Researcher: Which surface of the target, a bacterial L-rhamnose mutarotase, does this minibinder cover? These are the sequences.

Target: MQKFGQVIRLKPEHYDEYVKAHAEVWPEVLAQIKASHIQNYSIFHHDGLLFAYFEYVGHDFEGDMAAMAADPITQKWWAWMKPMQQPLPEAGEAWWQNMEQVFELN

Starting binder: SERERRREELLRQLREESAILAKLAAKNNPPLEIQERAEEVVKNQGGAAAEVARGVIATAQGIRAELFPKAAKVVAKRKEITAQIDALDQ

Computed backbone of the complex, before any changes:
């Protein structure tokens, strides 16, 4: 199992729309996330930043992410979400910035 | 052991299929980027600019739609391989 923490900025004018959309995430988007072996996926917001946490329990993370990216409904969801978000400068092409895990208690 | 060798072969096959998905994603990315820029024009502008942008969106969607059946076949094969790995791990 791998743990991921990610951060991206949410544009302040899009806060209400973003929160409303995530109250009713499309069922096919949720199904694709589960099919990609992701669990305990949460997104938190504070002061214009979105913090994501999830766990990966599959065999091939890059392949499961490629499968998610190839899903047409997921592509439509991302096309709606991305204009509301602003990648951090250090994220480069990744969009969400991966954060270093500095502590764990099991 | 024979189980470990079989498991390693299935993982190799899984990675091979994942590389095919990555190549399909690389083919999808240029028309996706064009579509995203054109959708922004439709959102923010009207008139002739929006009409031209809607034509661009339709063309980009057509290119990407040719890739979807190919990606779906690879995704289905990856699910089959994953199920075989999971069966070995039980």
């Amino acid at each position: 199992m791998q743990k991921f923490g990610q951060v991206i900025r949410l544009k302040p004018e899009h806060y209400d729309e973003y929160v409303k959309a995530h109250a009713e995430v499309w069922p096919e988007v949720l199904a694709q996330i589960k099919a990609s072996h992701i669990q305990n996926y949460s997104i938190f917001h504070h002061d214009g930043l979105l913090f994501a946490y999830f766990e990966y329990v599959g065999h091939d993370f890059e392949g499961d992410m490629a499968a998610m990216a190839a899903d047409p409904i997921t592509q439509k969801w991302w096309a709606w979400m991305k204009p509301m978000q602003q990648p951090l400068p250090e994220a480069g092409e990744a969009w969400w910035q991966n954060m270093e895990q500095v502590f764990e208690l099991n | 052991s024979e189980r470990e060798r079989r498991r390693e072969e299935l993982l190799r096959q899984l990675r091979e299929e994942s590389a095919i998905l990555a190549k399909l994603a690389a083919k999808n990315n240029p028309p996706l980027e064009i579509q995203e820029r054109a959708e922004e024009v439709v959102k923010n502008q009207g008139g002739a600019a929006a009409e031209v942008a809607r034509g661009v969106i339709a063309t980009a969607q057509g290119i990407r739609a040719e890739l979807f059946p190919k990606a779906a076949k690879v995704v289905a094969k990856r699910k089959e391989i994953t199920a075989q790995i999971d069966a070995l791990d039980q």

Modeller: Its two helices lie across the target's loop at H59 and D60 and the helical surface beyond, which includes A66, A67 and Q75. All structures and outcomes here are model predictions, not experimental results. Mutations are always in the binder, and a variant replaces the parent sequence only if predicted to bind better.

Researcher: Take A to M at position 22 and E to N at 36, first-helix sites without steady target contact. Does this sacrifice binding strength?

Modeller: No, predicted strength improves, and both mutations carry forward. M22 rests against the target's E62, while N36 grazes its A79. Methionine's longer reach may help, though neither mutation is isolated.

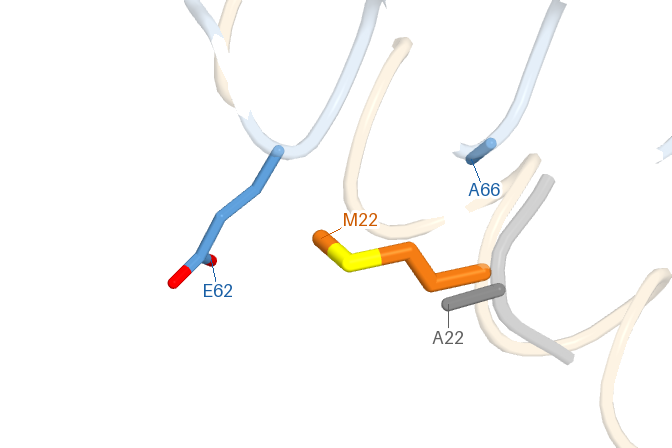
A to M at position 22 near E62 and A66, with the old side chain gray, the new one orange and target residues blue. The close-ups each come from a single predicted structure, whose polar contacts are dashed; only those that persist from model to model count as bonds in the text.

Researcher: Identify the impact of A to M at position 71, where the second helix grazes the target's A70.

Modeller: Predicted strength is essentially unaffected, so the parent sequence stays. M71 packs against A70, but that apparently adds little.

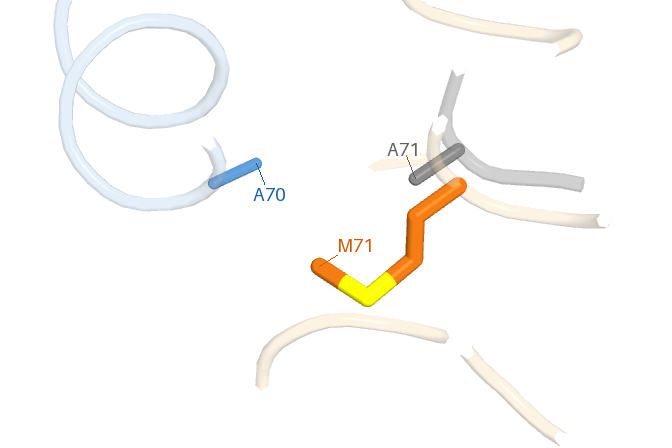
A to M at position 71, with the target's A70.

Researcher: M22 lies against the target's E62, and I85 against its H59. Would M to Y at position 22 with I to Q at 85 bind less well?

Modeller: Yes, far less well by prediction, with no reliable placement on the target. A rigid ring may fit poorly, or polar glutamine may weaken the histidine packing.

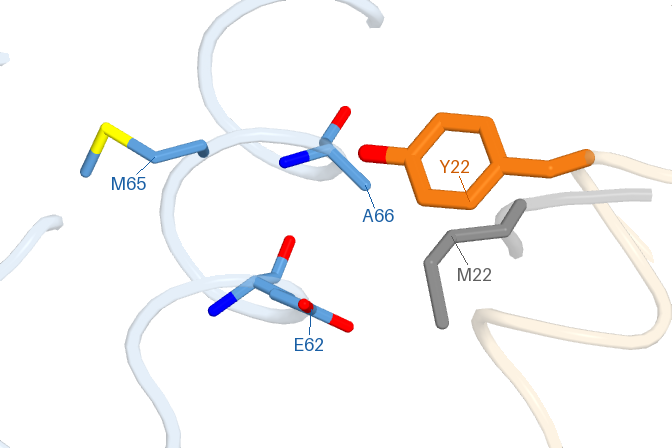
M to Y at position 22, overlaid on the earlier pose, with the target's E62, M65 and A66.

Researcher: Next come L to V at position 11, L to F at 21 and E to Y at 40. The old residues respectively meet the target's H59, cover A66 and A67, and skim A79 and P83. Is strength sacrificed?

Modeller: Yes, heavily in the prediction, and the binding arrangement becomes uncertain. Phenylalanine may crowd the alanines, but the other mutations could contribute.

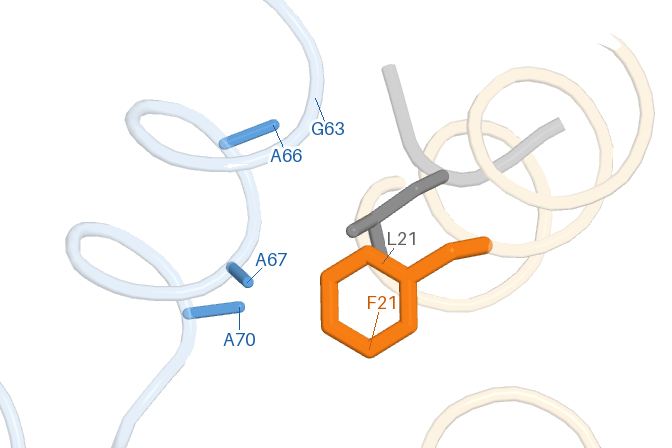
L to F at position 21, with the target's G63, A66, A67 and A70.

Researcher: What is the impact of A to S at position 65, which lacks steady contact, with A to M at 71, beside the target's A70?

Modeller: Predicted binding holds level, and neither is kept. M71 again meets A70, while S65 engages nothing consistently, which may explain its tolerance.

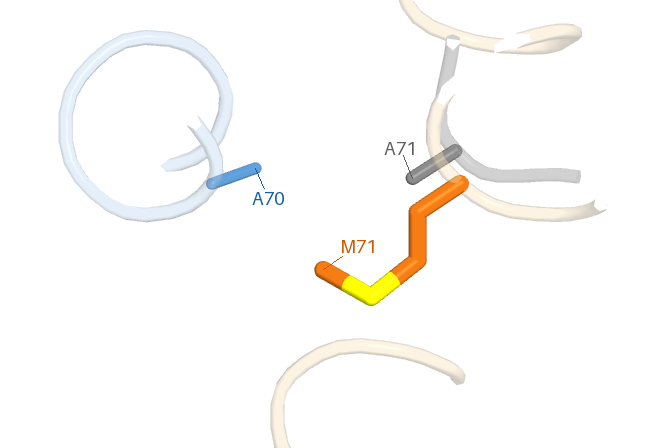
A to M at position 71, beside the target's A70.

Researcher: V75 sits against the target's A67, and I85 against its H59. Would V to L at position 75 with I to L at 85 bind less well?

Modeller: Yes, it is predicted to be weaker. Both leucines keep those partners, but the binder's F68 leaves the target's P72, and its R78 loses a salt bridge to D60. Different branching may disturb how the second helix sits.

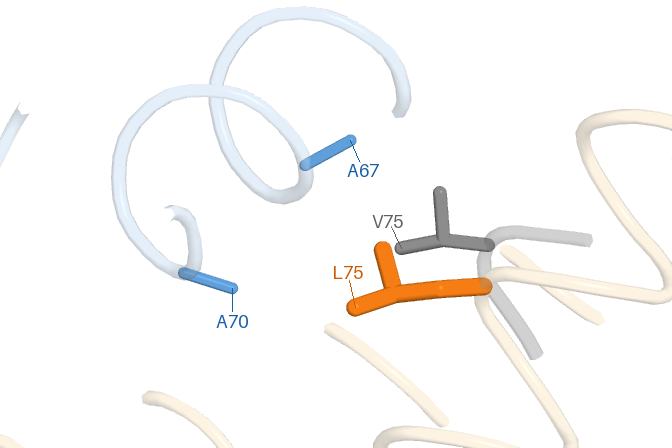
V to L at position 75, with the target's A67 and A70.

Researcher: Consider R to Q at position 15, L to P at 21 and L to Q at 32. The originals respectively brush the target's D60, cover A66 and A67, and lean on Q75. Does strength suffer?

Modeller: Yes, severely in the model, which finds no dependable pose. Proline lacks the backbone hydrogen a helix needs, making it a likely but unproven culprit.

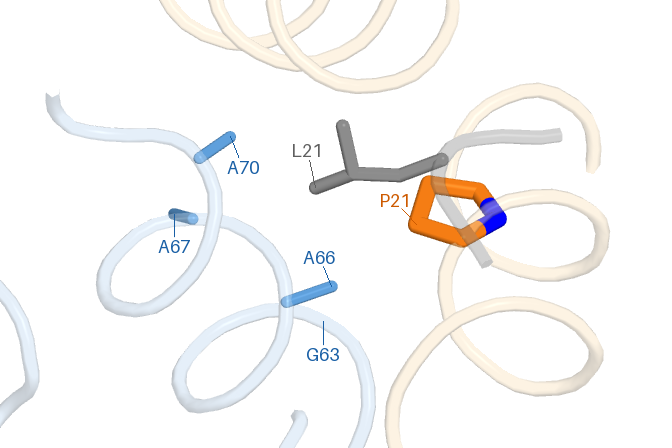
L to P at position 21, with the target's G63, A66, A67 and A70.

Researcher: N28 grazes the target's Q75, and R64 hydrogen-bonds to it. Identify the impact of N to E at position 28 with R to E at 64.

Modeller: Predicted strength falls sharply. Neither glutamate holds a target contact. Losing arginine's long hydrogen-bond donor probably matters, although two mutations are involved.

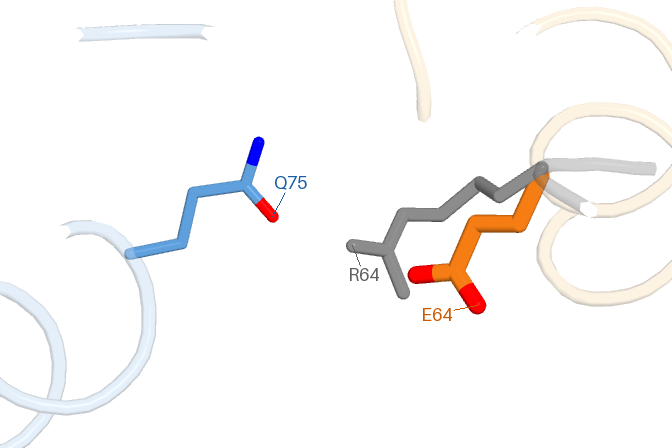
R to E at position 64, with the target's Q75.

Researcher: Would R to P at position 64 alone, replacing that same partner of Q75, bind less well?

Modeller: Yes, far less well by prediction. P64 has no steady contact and the binder shifts, its I63 meeting the target's A70 as its L32 leaves Q75. Both replacements of R64 lose the hydrogen bond, and proline may also distort the helix.

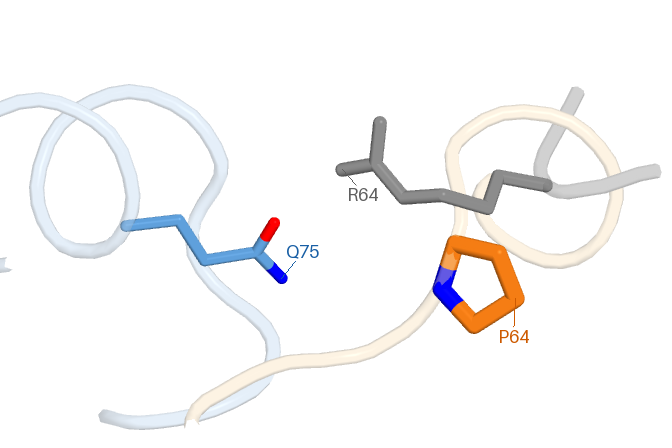
R to P at position 64, with the target's Q75.

Researcher: Take R to E at position 37, E to R at 40 and F to Q at 68. R37 has no steady contact, E40 skims the target's A79 and P83, and F68 rests on its P72. Is strength sacrificed?

Modeller: No, predicted strength improves, and all three join the parent sequence. R40 hydrogen-bonds to A79's backbone and lies against P83, while the binder's N36 settles onto A79. E37 and Q68 hold no contacts. Arginine suits a backbone carbonyl, though its contribution is not isolated.

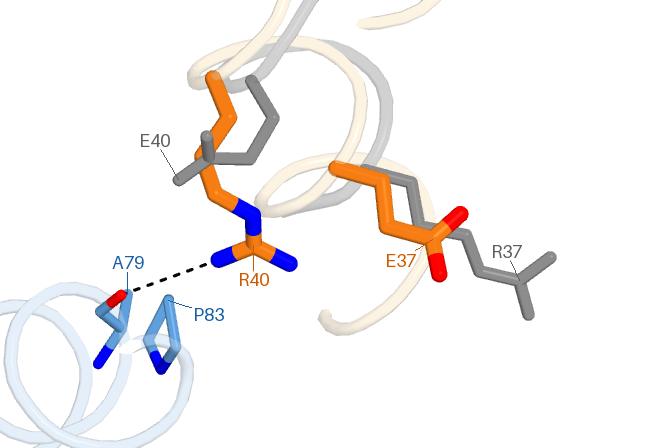
E to R at position 40 and R to E at 37, with the target's A79 and P83.

Researcher: What about R to Y at position 7, L to F at 11 and R to E at 40? R7 brushes the target's H59, L11 packs against it, and R40 holds A79 and P83.

Modeller: Predicted strength drops steeply. Y7 loses touch, F11 keeps H59, and the binder's Q68 meets the target's P72. E40 only skims its partners, and N36 loses its packing on A79. Glutamate cannot donate arginine's hydrogen bond, which may explain part of the drop.

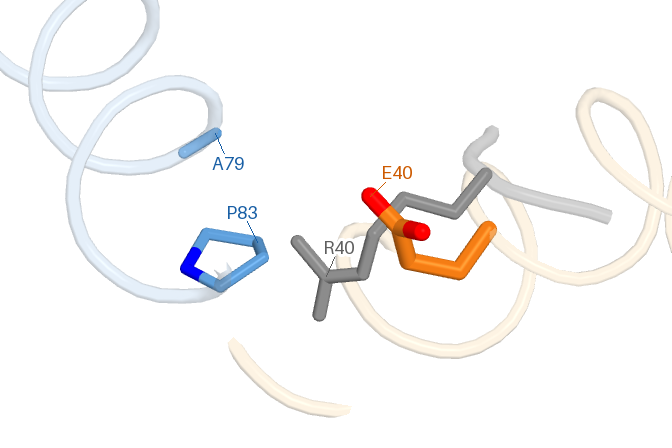
R to E at position 40, with the target's A79 and P83.

Researcher: Would R to H at position 15, which grazes the target's D60, bind less well?

Modeller: No, about as well by prediction, so it is not kept. H15 sits closer against D60, to no evident benefit.

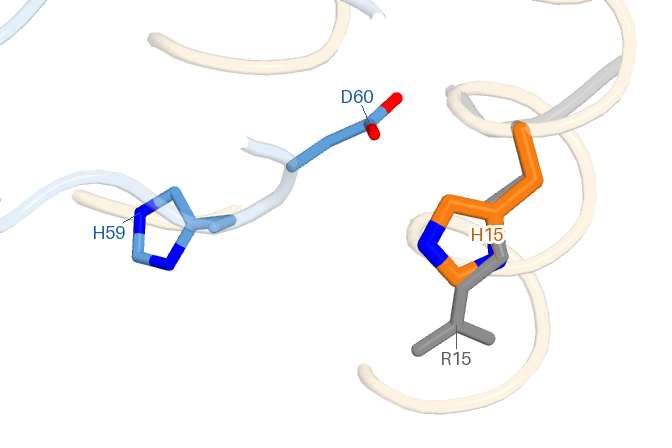
R to H at position 15, with the target's H59 and D60.

Researcher: Try L to E at position 21, N to D at 28 and I to H at 85. The originals respectively cover the target's A66 and A67, brush Q75 and meet H59. Does this sacrifice strength?

Modeller: Yes, greatly in the model, and no trustworthy pose emerges. Burying a charge against alanines is probably costly, though the other mutations may share responsibility.

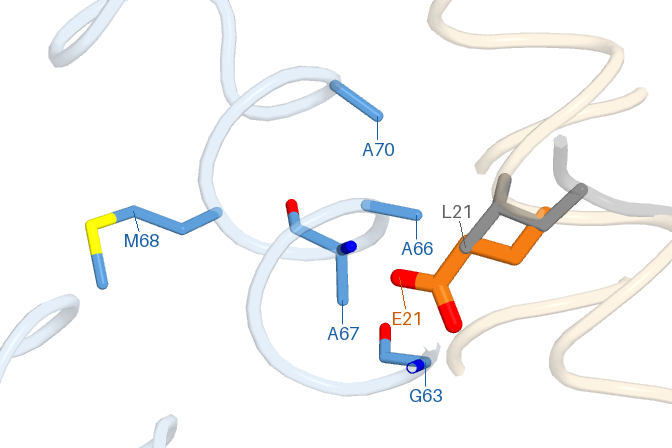
L to E at position 21, overlaid on the earlier pose, with the target's G63, A66, A67, M68 and A70.

Researcher: Identify the impact of V to I at position 56, which has no steady target contact.

Modeller: Predicted strength is about the same, and valine stays. Isoleucine also remains off the interface, presumably explaining the indifference.

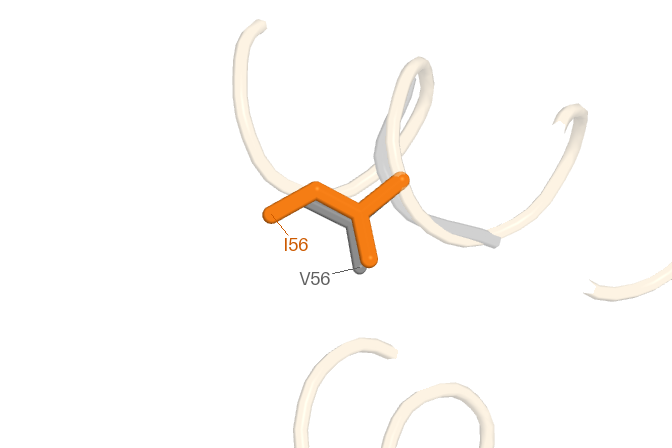
V to I at position 56, with no target residue close enough to draw.

Researcher: Would A to V at position 25, also without steady contact, bind less well?

Modeller: No, it is predicted to bind better, and it carries forward. V25 nestles against the target's A66 and A70, although the binder's R78 loses its salt bridge to D60. The extra methyl groups likely fill space over these small nonpolar residues.

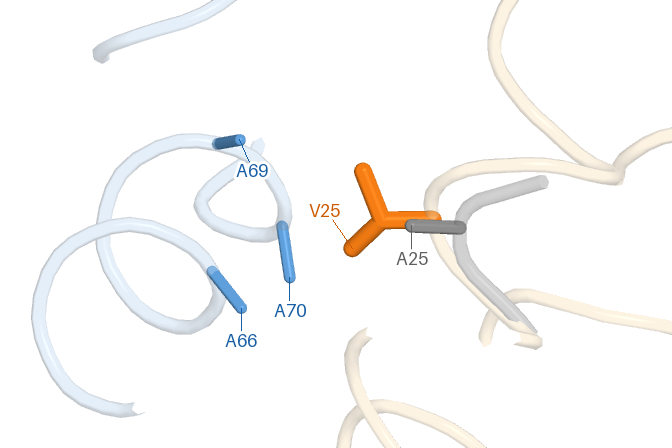
A to V at position 25, with the target's A66, A69 and A70.

Researcher: L21 covers the target's A66 and A67, and R40 holds its A79 and P83. Does L to G at position 21 with R to F at 40 sacrifice strength?

Modeller: Yes, the predicted loss is large. G21 merely brushes A66, F40 has no steady partner, and the binder's N36 slips off A79. Its V25 gains the target's A69 and its R78 regains D60, apparently too little to replace the leucine packing and arginine bond.

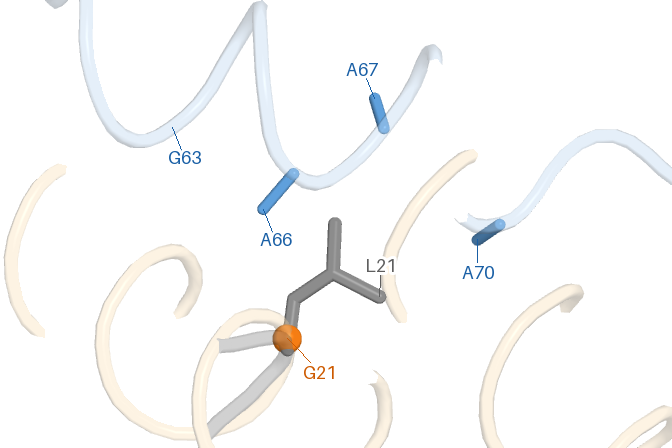
L to G at position 21, with the target's G63, A66, A67 and A70.

Researcher: Identify the impact of R to H at position 15, M to K at 22 and A to M at 71. The originals respectively graze the target's H59 and D60, rest on E62 and brush A70.

Modeller: Predicted strength is essentially unchanged, so none is kept. H15 meets D60, M71 meets A70, and K22 forms a salt bridge with E62. That charge pair may simply substitute for methionine's packing.

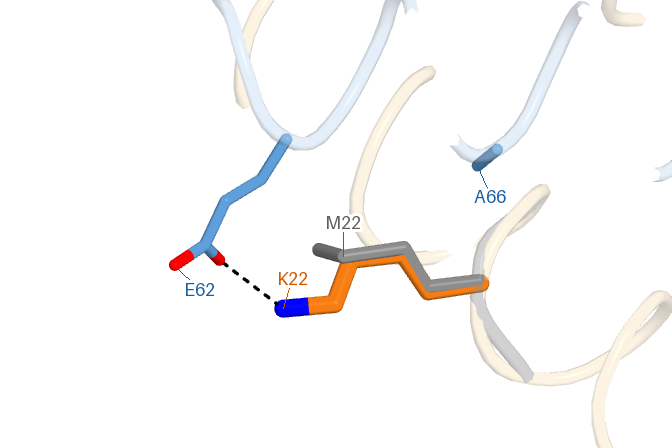
M to K at position 22, with the target's E62 and A66.

Researcher: Which design is best overall?

Modeller: The one carrying M22, V25, N36, E37, R40 and Q68. It is predicted to bind far better than the start, with a confidently modelled interface.

Final binder: SERERRREELLRQLREESAILMKLVAKNNPPLEIQNEAERVVKNQGGAAAEVARGVIATAQGIRAELQPKAAKVVAKRKEITAQIDALDQ

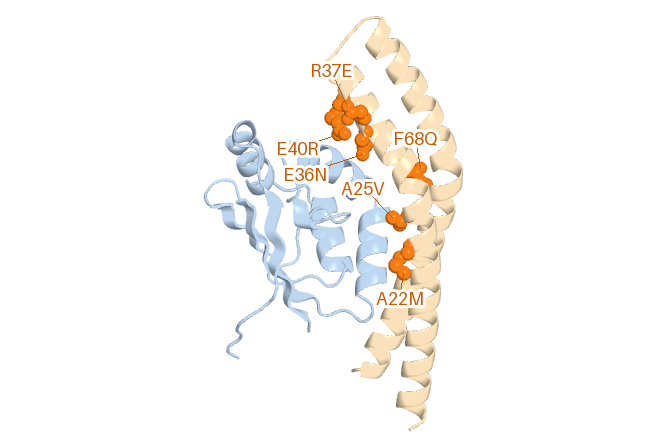
The final complex, with the target pale blue, the binder pale orange and side chains differing from the start as orange spheres.

Researcher: What does this target want from a binder?

Modeller: The predictions favor modest aliphatic side chains, the binder's L21, V25 and V75, over the target's A66, A67 and A70. They favor arginines at binder position 64, for Q75, and at 40, for A79's backbone and P83. Position 22 accommodates a long, flexible methionine or lysine beside E62. At the target's loop, the best design keeps L11, I85 and D86 against H59, and L14 and S18 against D60, with its R78 pairing with D64 nearby.

The predictions discourage replacing those two arginines, putting proline in the helices, or making position 21 aromatic, charged or tiny, though most of that evidence comes from combined mutations. Extra contact from binder positions 15 and 71 brings no predicted gain.